# Minibinder variants against a Fusarium response regulatory domain-containing protein

The target is a response regulatory domain-containing protein from Fusarium.

Target sequence: MTAKNPPSETPGLPPNVIIFNPKSPSSVDALLNARTFTRLVASSSCTPAKLAAIKKYPGVQDDFCLIHRNAVLIFDAGDDEDAHHEHFRVICLALKEHDIGLDVAGCIHDATDALAAGFQLDRLSDKAALVIDLVVEEDSDEDSDA

Starting binder sequence: LSFKNRADMIRKARRLFRKYAYFHDIFGVSADRLVRVAREKYGSISQEYVEEVERLVRRHARQ

Backbone model:
Amino acid sequence: MTAKNPPSETPGLPPNVIIFNPKSPSSVDALLNARTFTRLVASSSCTPAKLAAIKKYPGVQDDFCLIHRNAVLIFDAGDDEDAHHEHFRVICLALKEHDIGLDVAGCIHDATDALAAGFQLDRLSDKAALVIDLVVEEDSDEDSDA
Amino acid sequence: LSFKNRADMIRKARRLFRKYAYFHDIFGVSADRLVRVAREKYGSISQEYVEEVERLVRRHARQ
Repeated sequence: MTAKNPPSETPGLPPNVIIFNPKSPSSVDALLNARTFTRLVASSSCTPAKLAAIKKYPGVQDDFCLIHRNAVLIFDAGDDEDAHHEHFRVICLALKEHDIGLDVAGCIHDATDALAAGFQLDRLSDKAALVIDLVVEEDSDEDSDA
Repeated sequence: LSFKNRADMIRKARRLFRKYAYFHDIFGVSADRLVRVAREKYGSISQEYVEEVERLVRRHARQ
């Protein structure tokens, strides 16, 4: 540890950390109260900007979706499998419309909490949550010499 | 991921298969790729679960 890291300055956020600050505070509550999570990981050829653009697709909403780097986190309250699957379908359609492929190995389906989907969530305020992506990115489905 | 009994294991395998079928049909992910991924992610947890997912995926891909 370096002795020159003063406590008064926030270091630049680590690349795996975002602040989720949606237009509606109800989306923050939806995230933090969610009990079902699915993580979809875009292929390594997809830029973060291209992935973020899927939020413009009709039906993609901050009350069930956040996007960080190469991942989309789908979150839902309760245990209604069909409702969560419908949000999964909407996101898949958005990805297809934008020509974004998936890293299937990186995807995590139907997790019961955010940590199981690779995310640590902390409330910052009524309007924002801290979102930490704990998963190391993998862009290959097998070793190159397989 | 855990299972209460065999029926629960089959139900959860079918749930994963719903997503994998979508990956296959919409994104063109091959059955072999999906099966390899399932083995890597879940093989140490339950071979029976992976075998059920594999059966469903390969049957779907033959259609």

Every structure and binding outcome here comes from computational prediction, not measurement.

## Helix 2 and the middle of helix 1

Is changing binder lysine 41 to glycine likely to make the binder stickier toward the target?

Prediction: No, it is likely about as sticky as before. Lys41, on helix 2, hydrogen-bonds to the backbone of target Ala105 and Cys107, whereas glycine makes no lasting contact. Those bonds apparently add little net benefit. The starting design remains the template, which is replaced only when a variant outranks it.

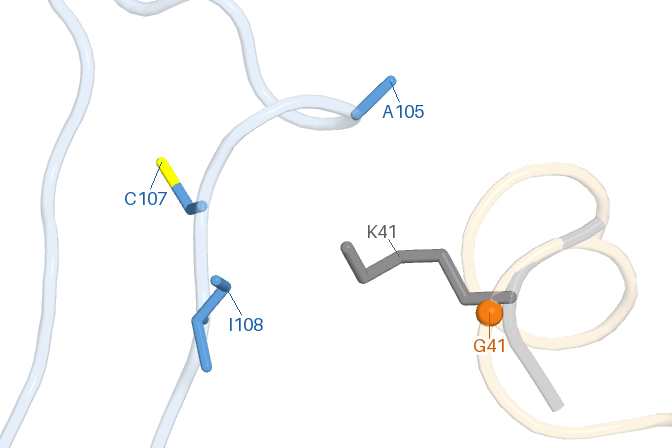
Lysine 41 to glycine beside target Ala105, Cys107 and Ile108, with the old side chain gray, the new residue orange and the target blue. These views use one predicted model apiece and draw its polar contacts as dashes; some don't hold up in repeat predictions, and the text doesn't count them.

How does changing binder phenylalanine 23 to aspartate alter recognition of the target?

Prediction: Recognition worsens greatly. Phe23, on helix 1, lies against target Phe88, Leu102, Val104, Cys107 and His109, but the aspartate variant cannot be placed reliably. This largely hydrophobic patch probably offers little compensation for stripping water from a carboxylate.

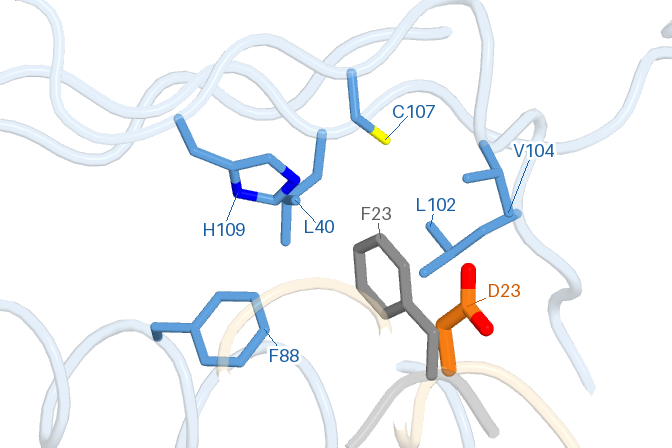
Phenylalanine 23 to aspartate, overlaid on the template's pose, with target Phe88, Leu102, Val104 and His109.

Does binding survive the substitution of binder lysine 19 to tryptophan intact?

Prediction: No, it is expected to weaken sharply. Lys19, on helix 1, touches target His85, Phe88 and His109 and forms a salt bridge with Asp110. Tryptophan trades target His85 for Thr38 and His84 and hydrogen-bonds to Asp110, while binder Tyr22 picks up the His85 contact. The added packing seems a poor replacement for the charge pair.

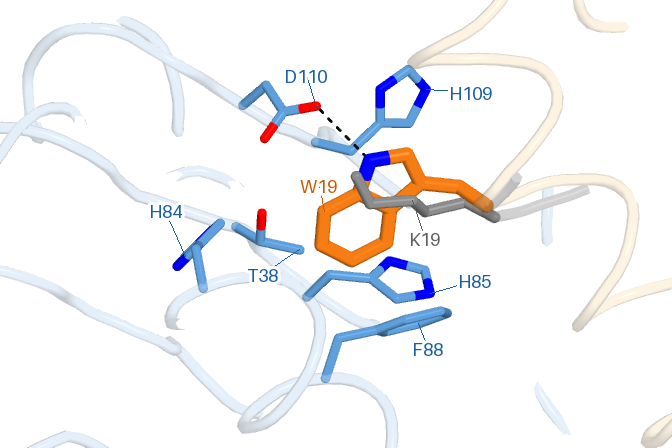
Lysine 19 to tryptophan, with target Thr38, His84, Phe88 and Asp110.

Does changing binder leucine 34 to tyrosine impair binding?

Prediction: Yes, modelled binding is severely impaired. Leu34, on helix 2, only grazes target Val104, and tyrosine merely brushes Val104 and His109. Elsewhere, binder Ile26 loses its backbone hydrogen bond to target Lys96. The larger ring may shift the binder's helices, though the local contacts do not explain so large a loss.

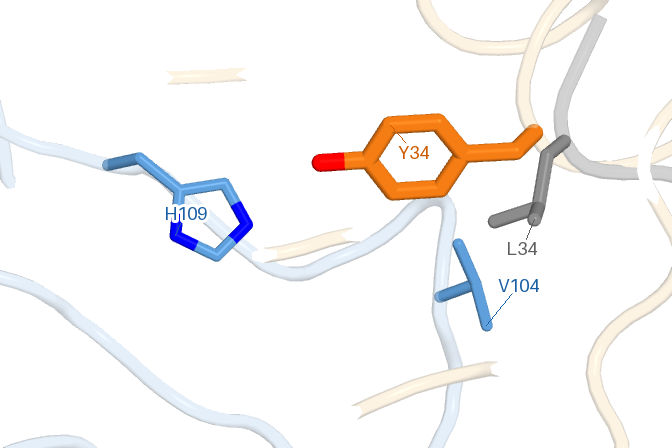
Leucine 34 to tyrosine, with target Val104 and His109.

## Around the target's hydrophobic patch

Is changing binder phenylalanine 27 to tyrosine likely to make the binder stickier?

Prediction: No, likely far less sticky. Phe27, at the end of helix 1, rests on target Cys92, Leu95 and Leu102. Tyrosine adds a hydrogen bond to the Cys92 backbone but loses Leu95. A hydroxyl in these nonpolar surroundings plausibly costs more than its bond returns.

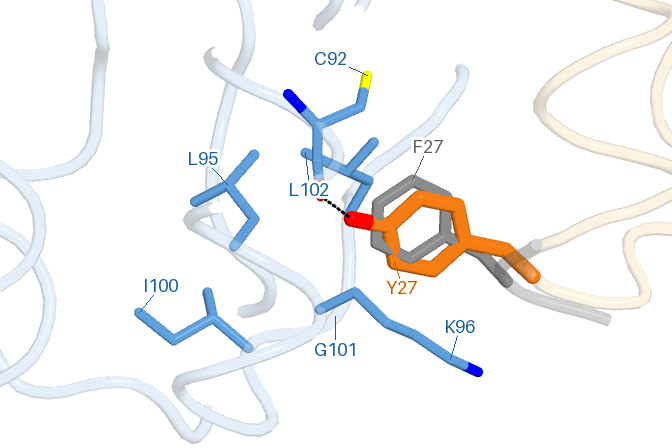
Phenylalanine 27 to tyrosine, with target Cys92, Leu95 and Leu102.

What does changing binder valine 37 to phenylalanine do to recognition?

Prediction: Recognition becomes much worse. Either side chain reaches target Val104 and Ala105 from helix 2, and binder Phe27 even gains contact with target Lys96. The contacts leave the drop unexplained, though the ring may be too bulky here.

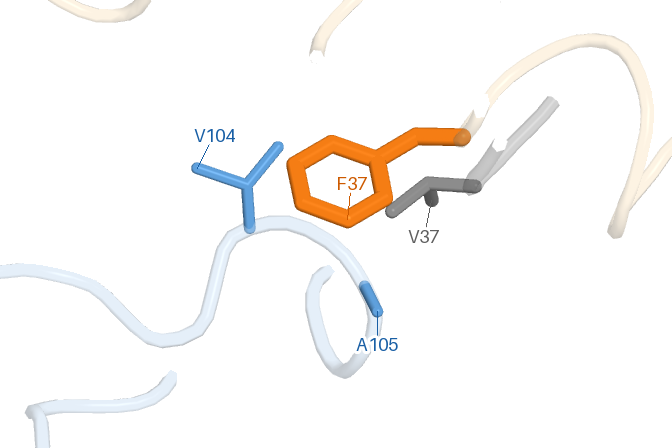
Valine 37 to phenylalanine, with target Val104 and Ala105.

Does binding withstand the substitution of binder tyrosine 22 to tryptophan?

Prediction: No, computed binding weakens greatly. Tyr22, on helix 1, lies along target Phe88, Arg89 and Cys92. With tryptophan, no dependable bound arrangement emerges, suggesting that the larger indole fits poorly against this target helix.

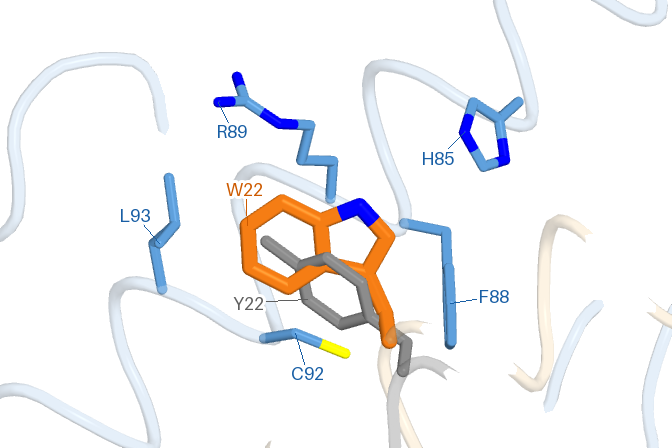
Tyrosine 22 to tryptophan, with target Phe88, Arg89 and Cys92.

## The two ends of helix 1's binding face

Does changing binder arginine 15 to lysine impair binding?

Prediction: Yes, binding is expected to suffer. Both side chains touch target Glu81 and Asp110, but the salt bridge moves from Asp110 to Glu81. Positive charge alone appears insufficient, and arginine's longer reach and broad guanidinium group may suit this acidic pair better.

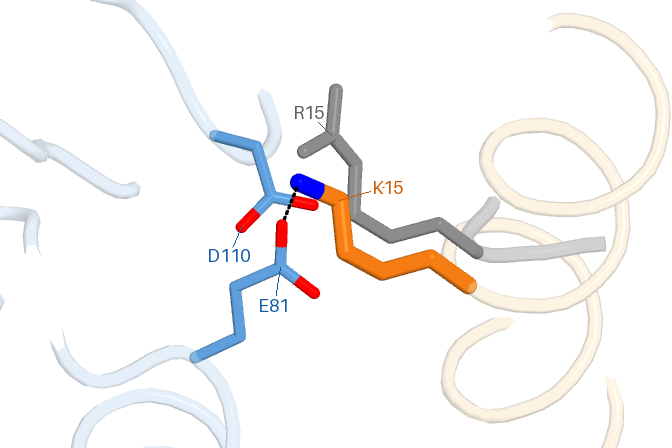
Arginine 15 to lysine, with target Glu81 and Asp110.

Is the binder likely to be stickier after changing its phenylalanine 27 to threonine?

Prediction: No, likely much less sticky. The variant has no trustworthy placement on the target. Threonine is probably too short and polar to replace the ring against target Cys92, Leu95 and Leu102.

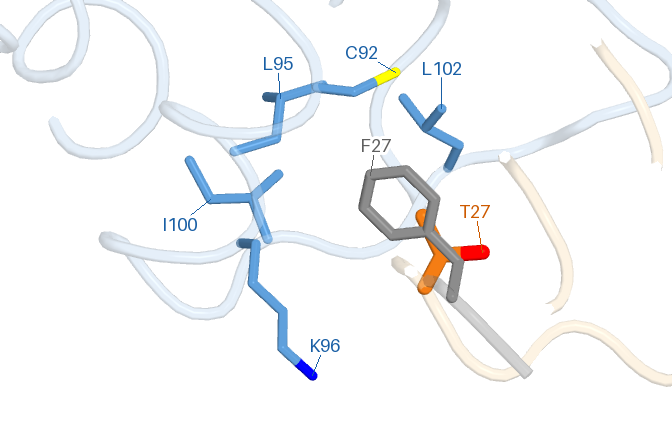
Phenylalanine 27 to threonine, with target Cys92, Leu95 and Leu102.

How does changing binder arginine 18 to phenylalanine alter recognition?

Prediction: Recognition improves. Arg18 forms a salt bridge with target Asp82 and leans on His85, while phenylalanine only skims His85. The contacts do not account for the gain, although an exposed salt bridge is often worth little. Phe18 joins the template.

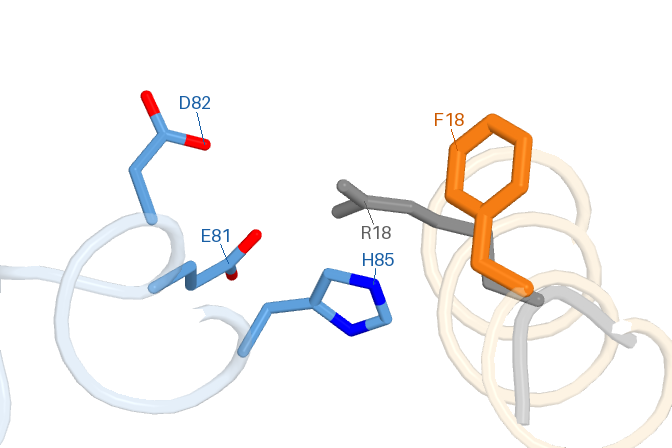
Arginine 18 to phenylalanine, with target Glu81, Asp82 and His85.

Does binding survive the substitution of binder phenylalanine 27 to leucine intact?

Prediction: Yes, and it is expected to improve. Leucine keeps target Cys92, Leu95 and Leu102 and adds Lys96. Binder Phe23 and Ile26 now reach target Cys92, and Ile26 also meets target Leu93, while binder Lys19 and Tyr22 lose target His109 and Cys92, respectively. A smaller, still hydrophobic side chain may let this end of the helix settle closer. Leu27 is carried forward with Phe18.

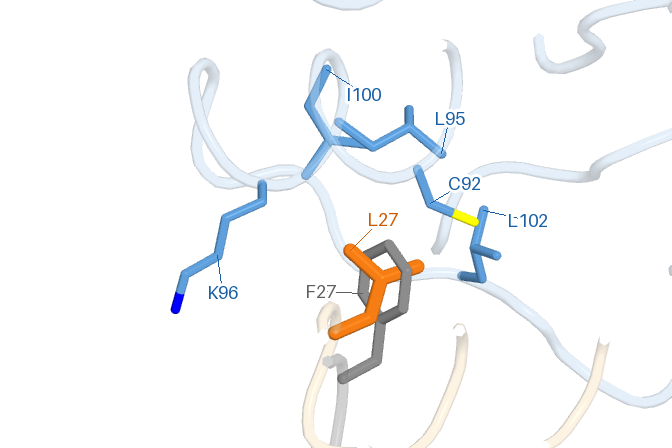
Phenylalanine 27 to leucine, with target Cys92, Leu95, Lys96 and Leu102.

Does changing binder isoleucine 26 to leucine impair binding?

Prediction: Yes, modelled binding falls steeply. Ile26 sits against target Cys92, Leu93 and Lys96, whereas leucine packs only against Leu93, with a backbone hydrogen bond to Lys96. Binder Lys19 trades target His85 for His109, and binder Arg15 and Leu27 lose packing against target Asp110 and Cys92, respectively. Moving the side chain's branch point seems to disturb the fit along the helix.

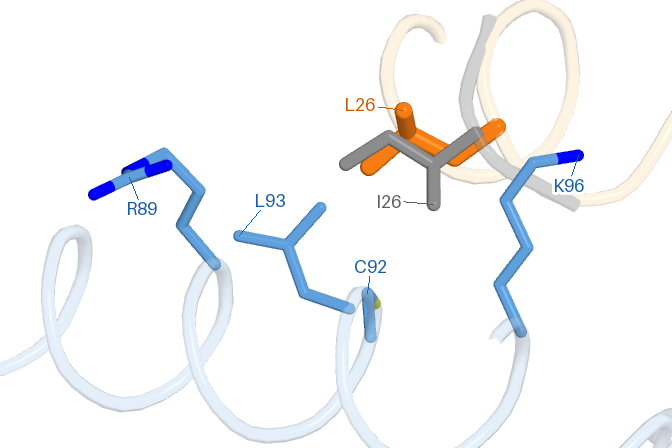
Isoleucine 26 to leucine, with target Cys92, Leu93 and Lys96.

## Along the target helix from His85 to Lys96

Is changing binder tyrosine 22 to phenylalanine likely to make the binder stickier?

Prediction: No, likely about unchanged. In the current template, Tyr22 hydrogen-bonds to target His85 and lies against His85, Phe88 and Arg89. Phenylalanine keeps the packing without the bond, so the ring appears to matter more than the hydroxyl. The template retains Tyr22.

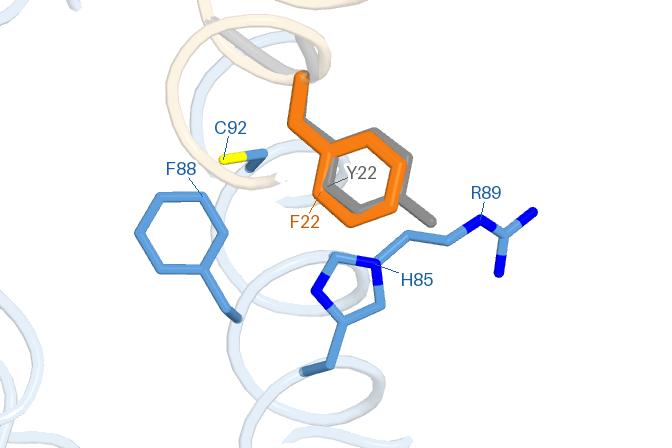
Tyrosine 22 to phenylalanine, with target His85, Phe88 and Arg89.

How does changing binder phenylalanine 23 to methionine affect recognition?

Prediction: Recognition improves. Methionine keeps target Phe88, Leu102, Val104 and His109 but gives up Leu40 and Cys92, and binder Lys19 loses target His85. A flexible hydrophobic chain may fit the patch with less strain than a rigid ring, though the contacts alone do not show this. Met23 enters the template.

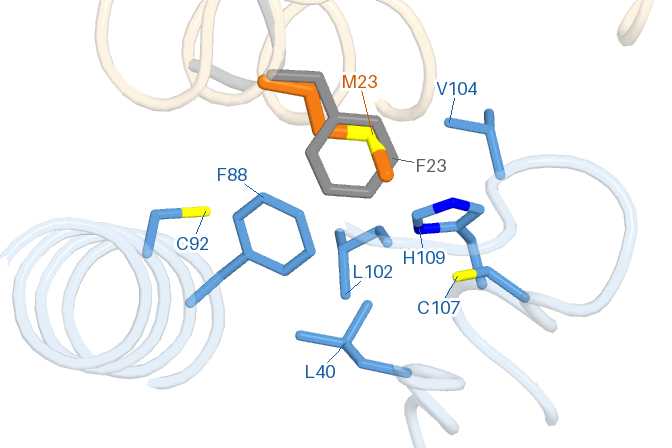
Phenylalanine 23 to methionine, with target Phe88, Leu102, Val104 and His109.

Does binding survive the substitution of binder phenylalanine 18 to tyrosine?

Prediction: Yes, computed binding stays about the same. Either ring rests on target His85 in this template, and the hydroxyl gains no target partner, perhaps because it faces water. Phe18 stays.

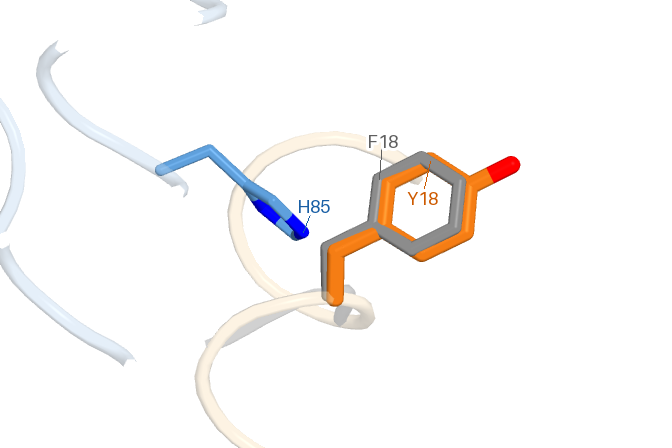
Phenylalanine 18 to tyrosine, with target His85.

Does changing binder leucine 27 to glutamate impair binding?

Prediction: Yes, binding is expected to be far weaker. Leu27 nestles among target Cys92, Leu95, Lys96 and Leu102, but the glutamate variant finds no convincing position. Despite the nearby lysine, this site seems to need a nonpolar side chain, as the tyrosine and threonine variants also suggest.

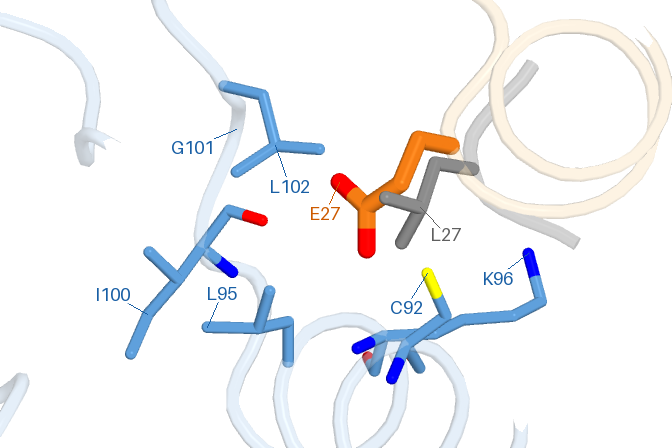
Leucine 27 to glutamate, with target Cys92, Leu95, Lys96 and Leu102.

## The whole interface

The best design combines arginine 18 to phenylalanine, phenylalanine 23 to methionine and phenylalanine 27 to leucine. It ranks far above the start in predicted binding, and its interface is modelled with confidence.

Final binder sequence: LSFKNRADMIRKARRLFFKYAYMHDILGVSADRLVRVAREKYGSISQEYVEEVERLVRRHARQ

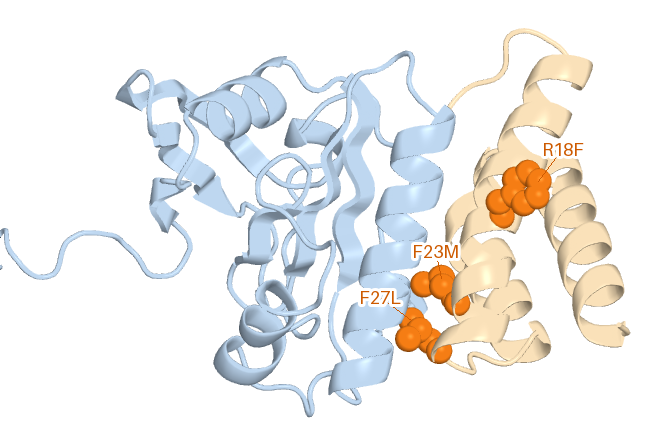
The final complex, with the target pale blue, the binder pale orange and the substituted side chains Phe18, Met23 and Leu27 as orange spheres.

The predictions favor a hydrophobic center of binder Met23, Ile26 and Leu27, covering the target surface around Phe88, Cys92, Leu95 and Leu102. Shape matters here, since leucine suits position 27 but not position 26. Beside this center, binder positions 18 and 22 accept either phenylalanine or tyrosine against target His85. At the acidic edge, the predictions favor binder Arg15, paired with target Glu81 and Asp110, and binder Lys19, paired with target Asp110.

On helix 2, they favor keeping binder Leu34 and Val37 over the aromatic replacements tried, while Lys41 appears dispensable. The other substitutions to avoid are lysine at binder position 15, tryptophan at 19 or 22, an acidic side chain at 23 or 27, and a hydroxyl-bearing one at 27.